# Shaping a minibinder for the molybdopterin converting factor small subunit

How can two helices settle on a surface that is partly greasy and partly charged? This site on the molybdopterin converting factor small subunit from Actinomycetes presents hydrophobic side chains on β-strands, among hydroxyl groups, acids and bases. A binder must cover the nonpolar surface without stranding polar groups away from water or a partner.

Target sequence: MSDIQVILSSSLARFTGGVRKFSVPGGTVRQVMERVSELYPSLSGRVVDEHLEPMPFVRIYVGDEDVRDLGSIDSVIAPDATVSILTAVAGG

Starting binder, 63 residues: PPPPFSEDLAVIAFLRRARRLSRRNRRKARRIRRLVDRAADRWADEEGEASFLQLFRELESLA

All structures and binding outcomes here are computational predictions, and none has been measured. Each candidate is made from, and compared with, the working design, meaning the best so far. Target residues are identified as such, and all others are the binder's.

## Phe8, Tyr12, Tyr40 and Tyr44

With phenylalanine in place of Asp8 and tyrosines in place of Ile12, Ala40 and Ala44, would the binder lose grip?

Result: Yes, its predicted grip loosens greatly, and no reliable pose emerges. In the working design, Asp8 hydrogen-bonds to target Ser9 and Thr87, while Ile12 rests against target Arg59 and Ala88. Ala40 meets target Thr82, and Ala44 meets target Ile7 and Lys21. Four aromatic rings may crowd this face, though no single change can be blamed.

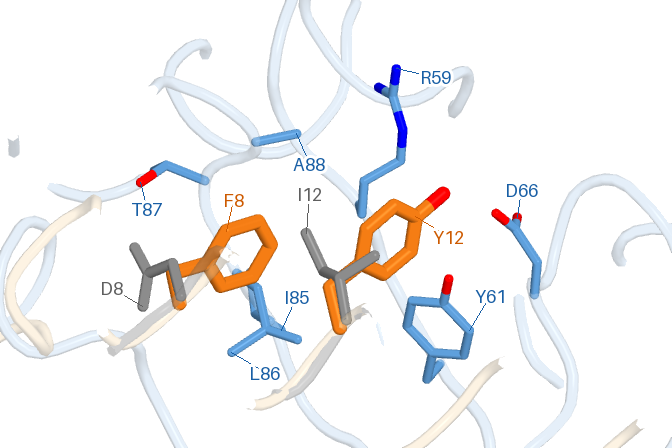
Phenylalanine and tyrosine in place of Asp8 and Ile12, overlaid on the earlier pose near target Arg59, Tyr61 and Thr87, with old side chains gray, new ones orange and target residues blue. Each close-up shows one of several predicted models, with close polar atoms joined by dashes; only those that persist from model to model count as bonds in the text.

## Tyr8 and Leu36

Would a candidate with tyrosine in place of Asp8 and leucine in place of Val36 be preferred?

Result: No, the working design is predicted to bind far better. The candidate cannot be placed with confidence. Tyrosine probably cannot reproduce the compact carboxylate's hydrogen bonds, and leucine may fit poorly where Val36 meets target Gly63 and Asp64.

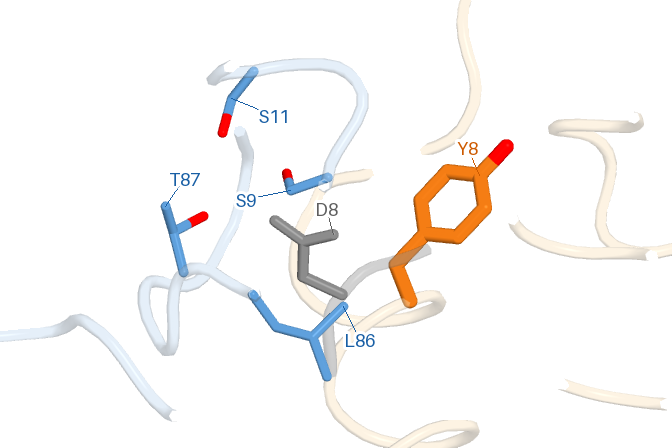
Tyrosine in place of Asp8, overlaid on the earlier pose near target Ser9 and Thr87.

## His19 and Asn37

With histidine in place of Arg19 and asparagine in place of Asp37, does the binder retain less affinity?

Result: No, computed affinity is about the same, and neither change is kept. His19 lies against target Asp64 and Glu65 but lacks arginine's salt bridge to target Asp69. Asn37 hydrogen-bonds to target Asp80 and Thr82, which aspartate only grazes. Gains and losses may cancel.

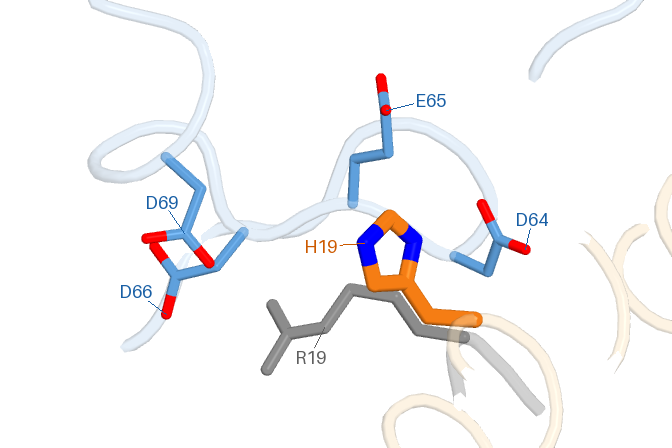
Histidine in place of Arg19, near target Asp64, Glu65 and Asp69.

## Gln9 and Pro44

Does glutamine in place of Leu9, with proline in place of Ala44, help, hurt or make no difference?

Result: It hurts predicted binding severely, leaving no dependable pose. Leu9 ordinarily contacts target Ala90, and Ala44 sits against the target in the second helix. Proline lacks a backbone amide hydrogen and could distort that helix, but its effect is not isolated.

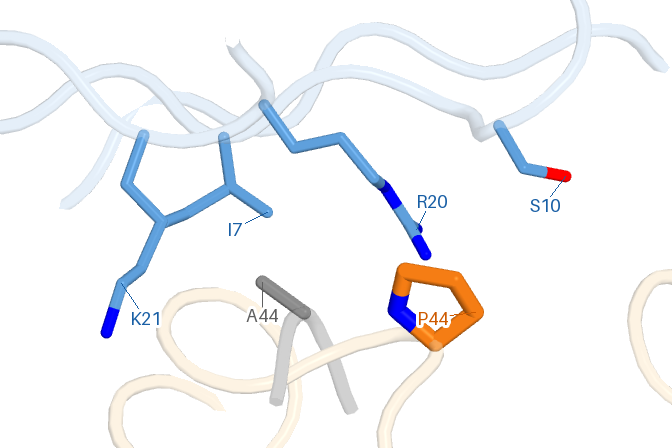
Proline in place of Ala44, overlaid on the earlier pose near target Ile7 and Lys21.

## Lys23 and Arg41

Would lysine in place of Arg23 and arginine in place of Asp41 loosen the grip?

Result: No, the modelled grip stays about the same, and the working design stands. Neither residue at position 23 makes steady contact. Arg41 gives up aspartate's hydrogen bond to target Gln5 and salt bridge to target Lys21, while Asp8 gains contact with target Leu86. The lost polar links appear dispensable.

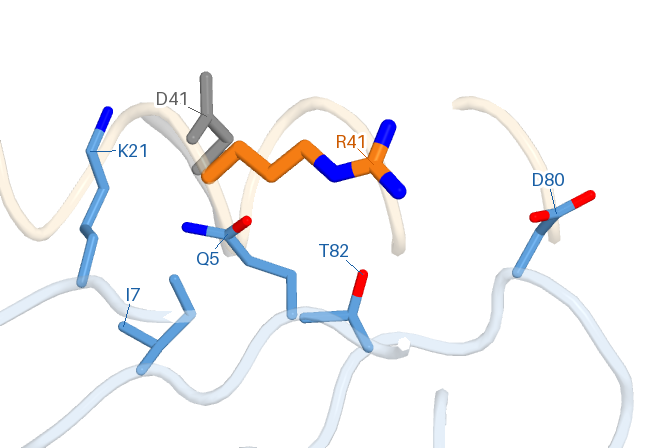
Arginine in place of Asp41, near target Gln5 and Lys21.

## Ser18

Would serine in place of Ala18 be preferred for engaging the target?

Result: No, the working design is expected to bind far better. Ala18, in the first helix, only brushes target Asp64, yet the candidate has no trustworthy pose. The contacts do not explain this, although serine's lower helix propensity might.

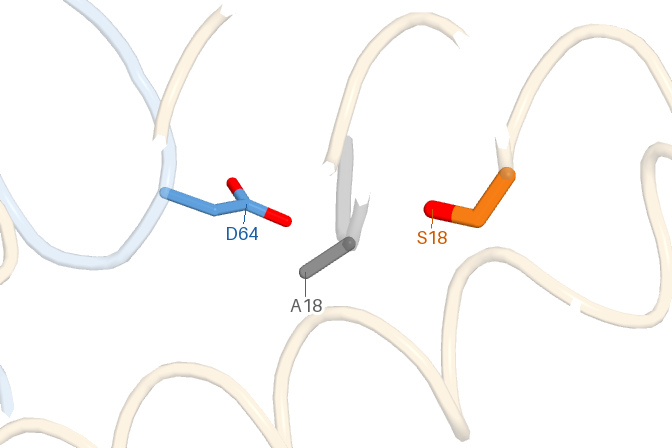
Serine in place of Ala18, overlaid on the earlier pose near target Asp64.

## His8 and Ser44

With histidine in place of Asp8 and serine in place of Ala44, does the binder retain less affinity?

Result: Yes, far less is predicted, and its placement is uncertain. Histidine may disrupt the hydrogen bonds to target Ser9 and Thr87, while serine would bring a hydroxyl beside the target's nonpolar Ile7. Either could be responsible.

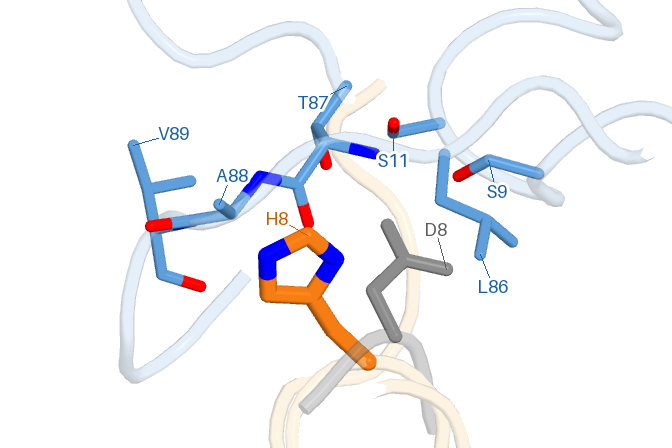
Histidine in place of Asp8, overlaid on the earlier pose near target Ser9 and Thr87.

## Asn23

Is asparagine in place of Arg23 helpful, harmful or neutral?

Result: It is roughly neutral for predicted binding and is not kept. Neither side chain touches the target consistently from this first-helix position, which may explain the tolerance.

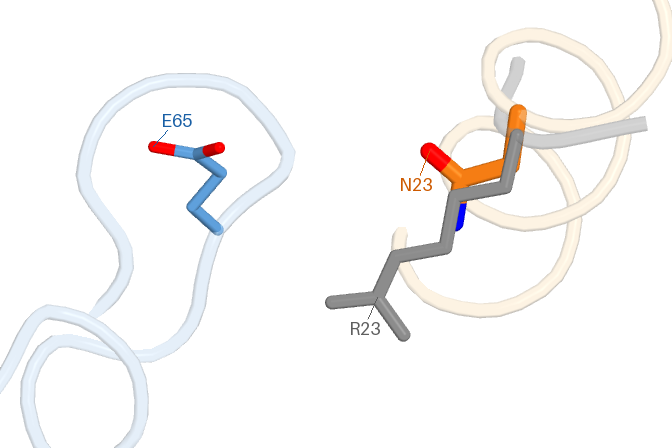
Asparagine in place of Arg23, near target Glu65.

## Tyr18

With tyrosine in place of Ala18, would the binder lose grip?

Result: Yes, its computed grip weakens sharply, with no convincing pose. Alanine's faint contact with target Asp64 offers little explanation. A bulky ring might disturb the binder's own fold.

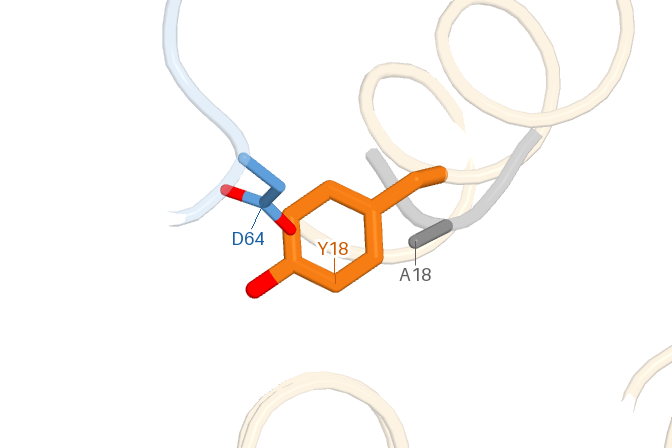
Tyrosine in place of Ala18, overlaid on the earlier pose near target Asp64.

## Gly46

Would a candidate with glycine in place of Glu46 be preferred?

Result: Yes, it is predicted to bind better and becomes the working design. Glu46, in a loop, has no steady partner, and glycine merely skims target Arg20. Elsewhere, Trp43 gains packing against target Ile7, and Asp8 against target Leu86. Arg19 switches its salt bridge from target Asp69 to target Glu65, while Glu7 loses its bridge to target Arg20 and Ala44 its packing against target Lys21. A more flexible loop may let the helices reseat.

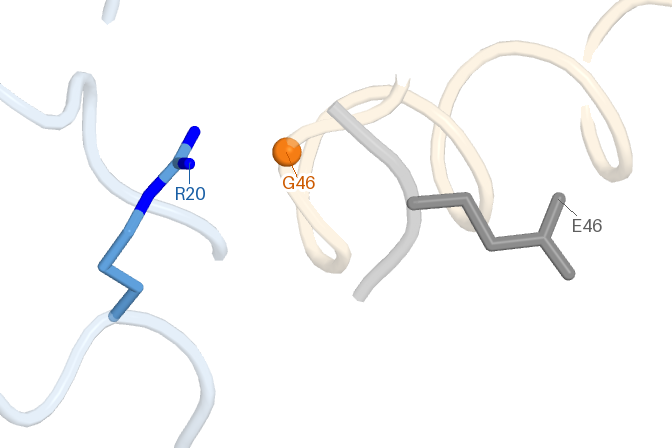
Glycine in place of Glu46, near target Arg20.

## Met11 and Trp44

Do methionine in place of Val11 and tryptophan in place of Ala44 leave less affinity?

Result: Yes, modelled affinity falls steeply, and no pose is reliable. Val11 nestles against target Leu86, and Ala44 against target Ile7. Tryptophan may be too large for alanine's space, though methionine could also contribute.

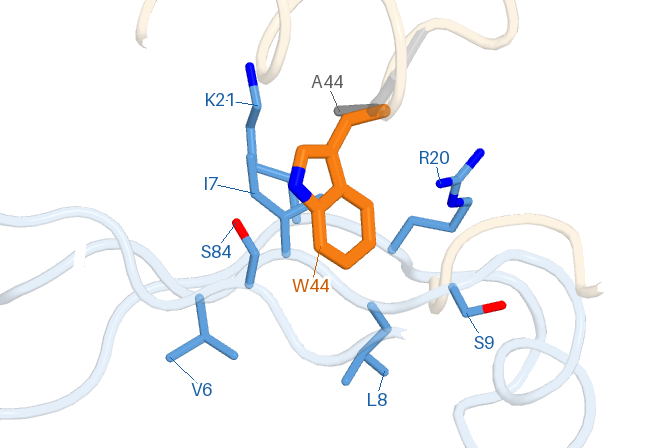
Tryptophan in place of Ala44, overlaid on the earlier pose near target Ile7, Arg20 and Lys21.

## Ile40

Does isoleucine in place of Ala40 help, hurt or make no difference?

Result: It helps predicted binding and is carried forward. Alanine by now only grazes target Ile7 and Thr82, and isoleucine extends that light contact to target Gly63 and Ser84, perhaps filling a shallow gap. Arg33 also gains a hydrogen bond to the backbone of target Asp80, and Asp45 a salt bridge to target Lys21.

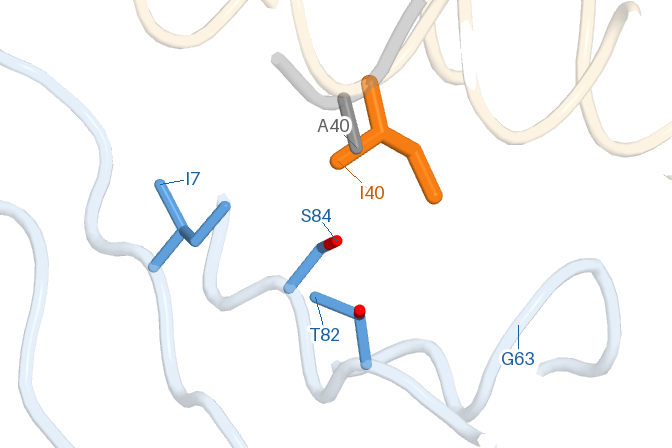
Isoleucine in place of Ala40, near target Ile7, Gly63, Thr82 and Ser84.

## Ala7 and Asp16

Would alanine in place of Glu7 and aspartate in place of Arg16 loosen the grip?

Result: No, the predicted grip tightens, and both changes are kept. Arg16 scarcely reaches target Tyr61, whereas Asp16 hydrogen-bonds to it and forms a salt bridge with target Arg59. Ala7 gives up only a glancing contact with target Ser10. Matching the target's positive charge is the likelier cause, but the changes are not tested separately.

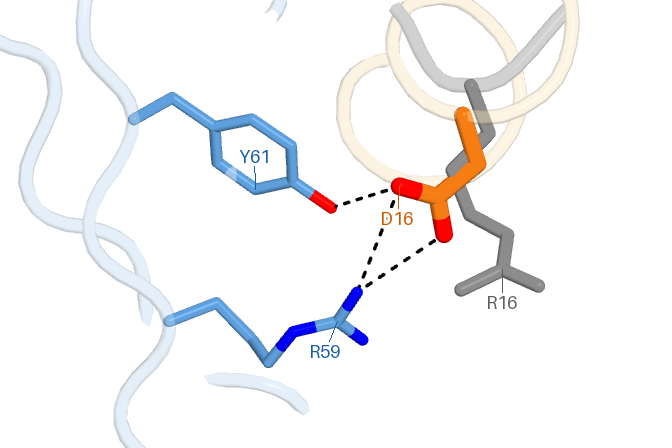
Aspartate in place of Arg16, near target Arg59 and Tyr61.

## Gln9

Would glutamine in place of Leu9 be preferred on its own?

Result: No, the working design is computed to bind better. Leu9 now lies against target Ala88, while glutamine only brushes target Val89. Losing that nonpolar contact may be costly in this setting.

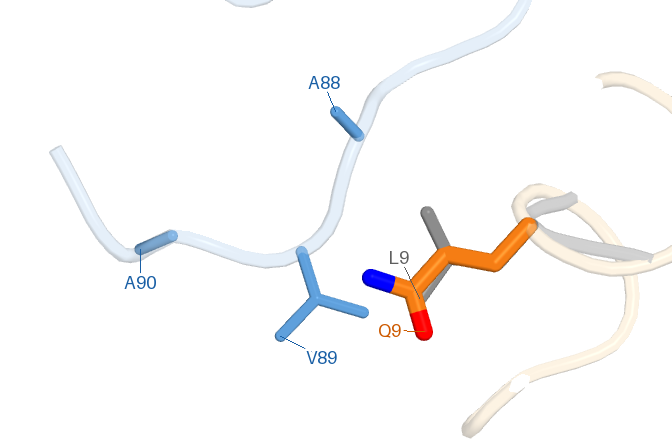
Glutamine in place of Leu9, near target Ala88 and Val89.

## Arg6 and Ser18

With arginine in place of Ser6 and serine in place of Ala18, does the binder retain less affinity?

Result: Yes, much less is expected, and no credible pose appears. Ser6 and Ala18 make only marginal contact with target Val89 and Asp64, respectively, which explains little. Ser18 is suspect because it also hurts alone.

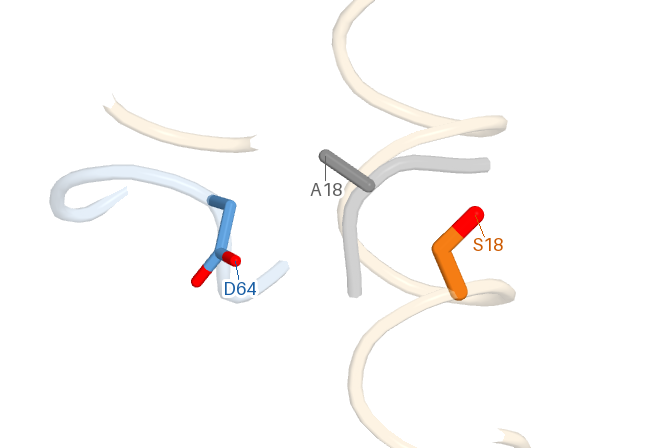
Serine in place of Ala18, overlaid on the earlier pose beside target Asp64.

## Ser2, Gln9, Leu11 and Pro26

Are serine in place of Pro2, glutamine in place of Leu9, leucine in place of Val11 and proline in place of Arg26 together helpful, harmful or neutral?

Result: They help predicted binding, and all four are kept. Loop positions 2 and 26 make no steady contact before or after. Gln9 again gives up packing against target Ala88, while Leu11, like valine, meets target Leu86. Leucine may fit better, or the loop changes may alter the fold, but the contacts do not settle it.

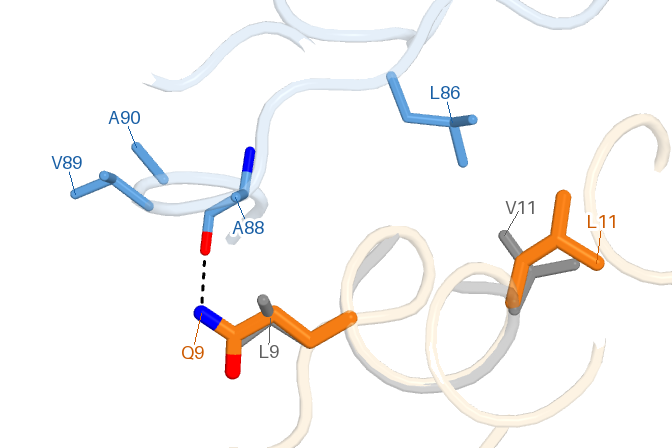
Glutamine in place of Leu9 and leucine in place of Val11, near target Leu86, Ala88 and Val89.

## Ser18 alongside Leu11 and Pro26

Would this working design lose grip with serine in place of Ala18?

Result: Yes, its modelled grip loosens, though less drastically than before, so alanine stays. Both side chains just skim target Asp64, suggesting a cause within the binder.

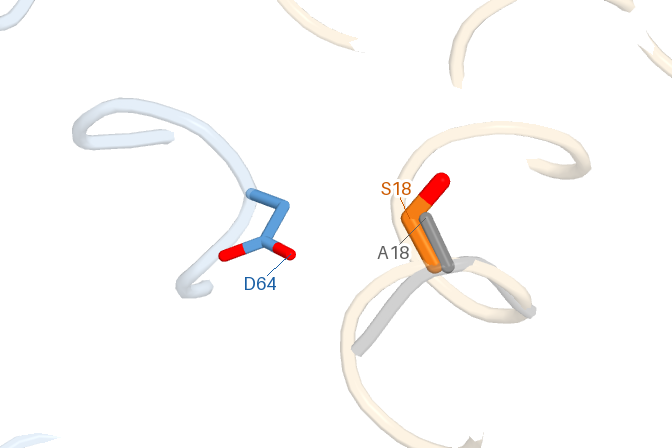
Serine in place of Ala18, near target Asp64.

## What does this target want from a binder?

The best design carries Ser2, Ala7, Gln9, Leu11, Asp16, Pro26, Ile40 and Gly46. It has a confidently modelled interface and is predicted to bind far better than the start.

Final sequence: PSPPFSADQALIAFLDRARRLSRRNPRKARRIRRLVDRAIDRWADGEGEASFLQLFRELESLA

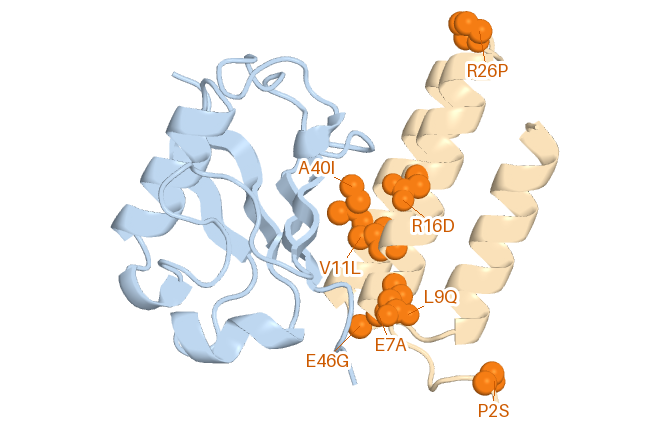
The final complex, with the target pale blue, the binder pale orange and side chains that differ from the start as orange spheres.

The predictions favor a nonpolar center. Leu11, Ile12 and Leu15 together cover target Leu86 and Tyr61, while Trp43 spans target Ile7, Ser84 and Leu86. Isoleucine is preferred to alanine at position 40, and glycine to glutamate at loop position 46.

Around that center, they favor matched polar partners: Asp8 for target Ser9 and Thr87, and Asp16 for target Arg59 and Tyr61. In the final model, Arg19 and Arg23 also pair with target Glu65, Arg33 with target Asp80, and Asp45 with target Lys21, though not every salt bridge need matter.

They disfavor serine or tyrosine in place of Ala18. They also argue against aromatic rings at position 8 and against replacing the small Ala44, although those changes are only seen in combinations.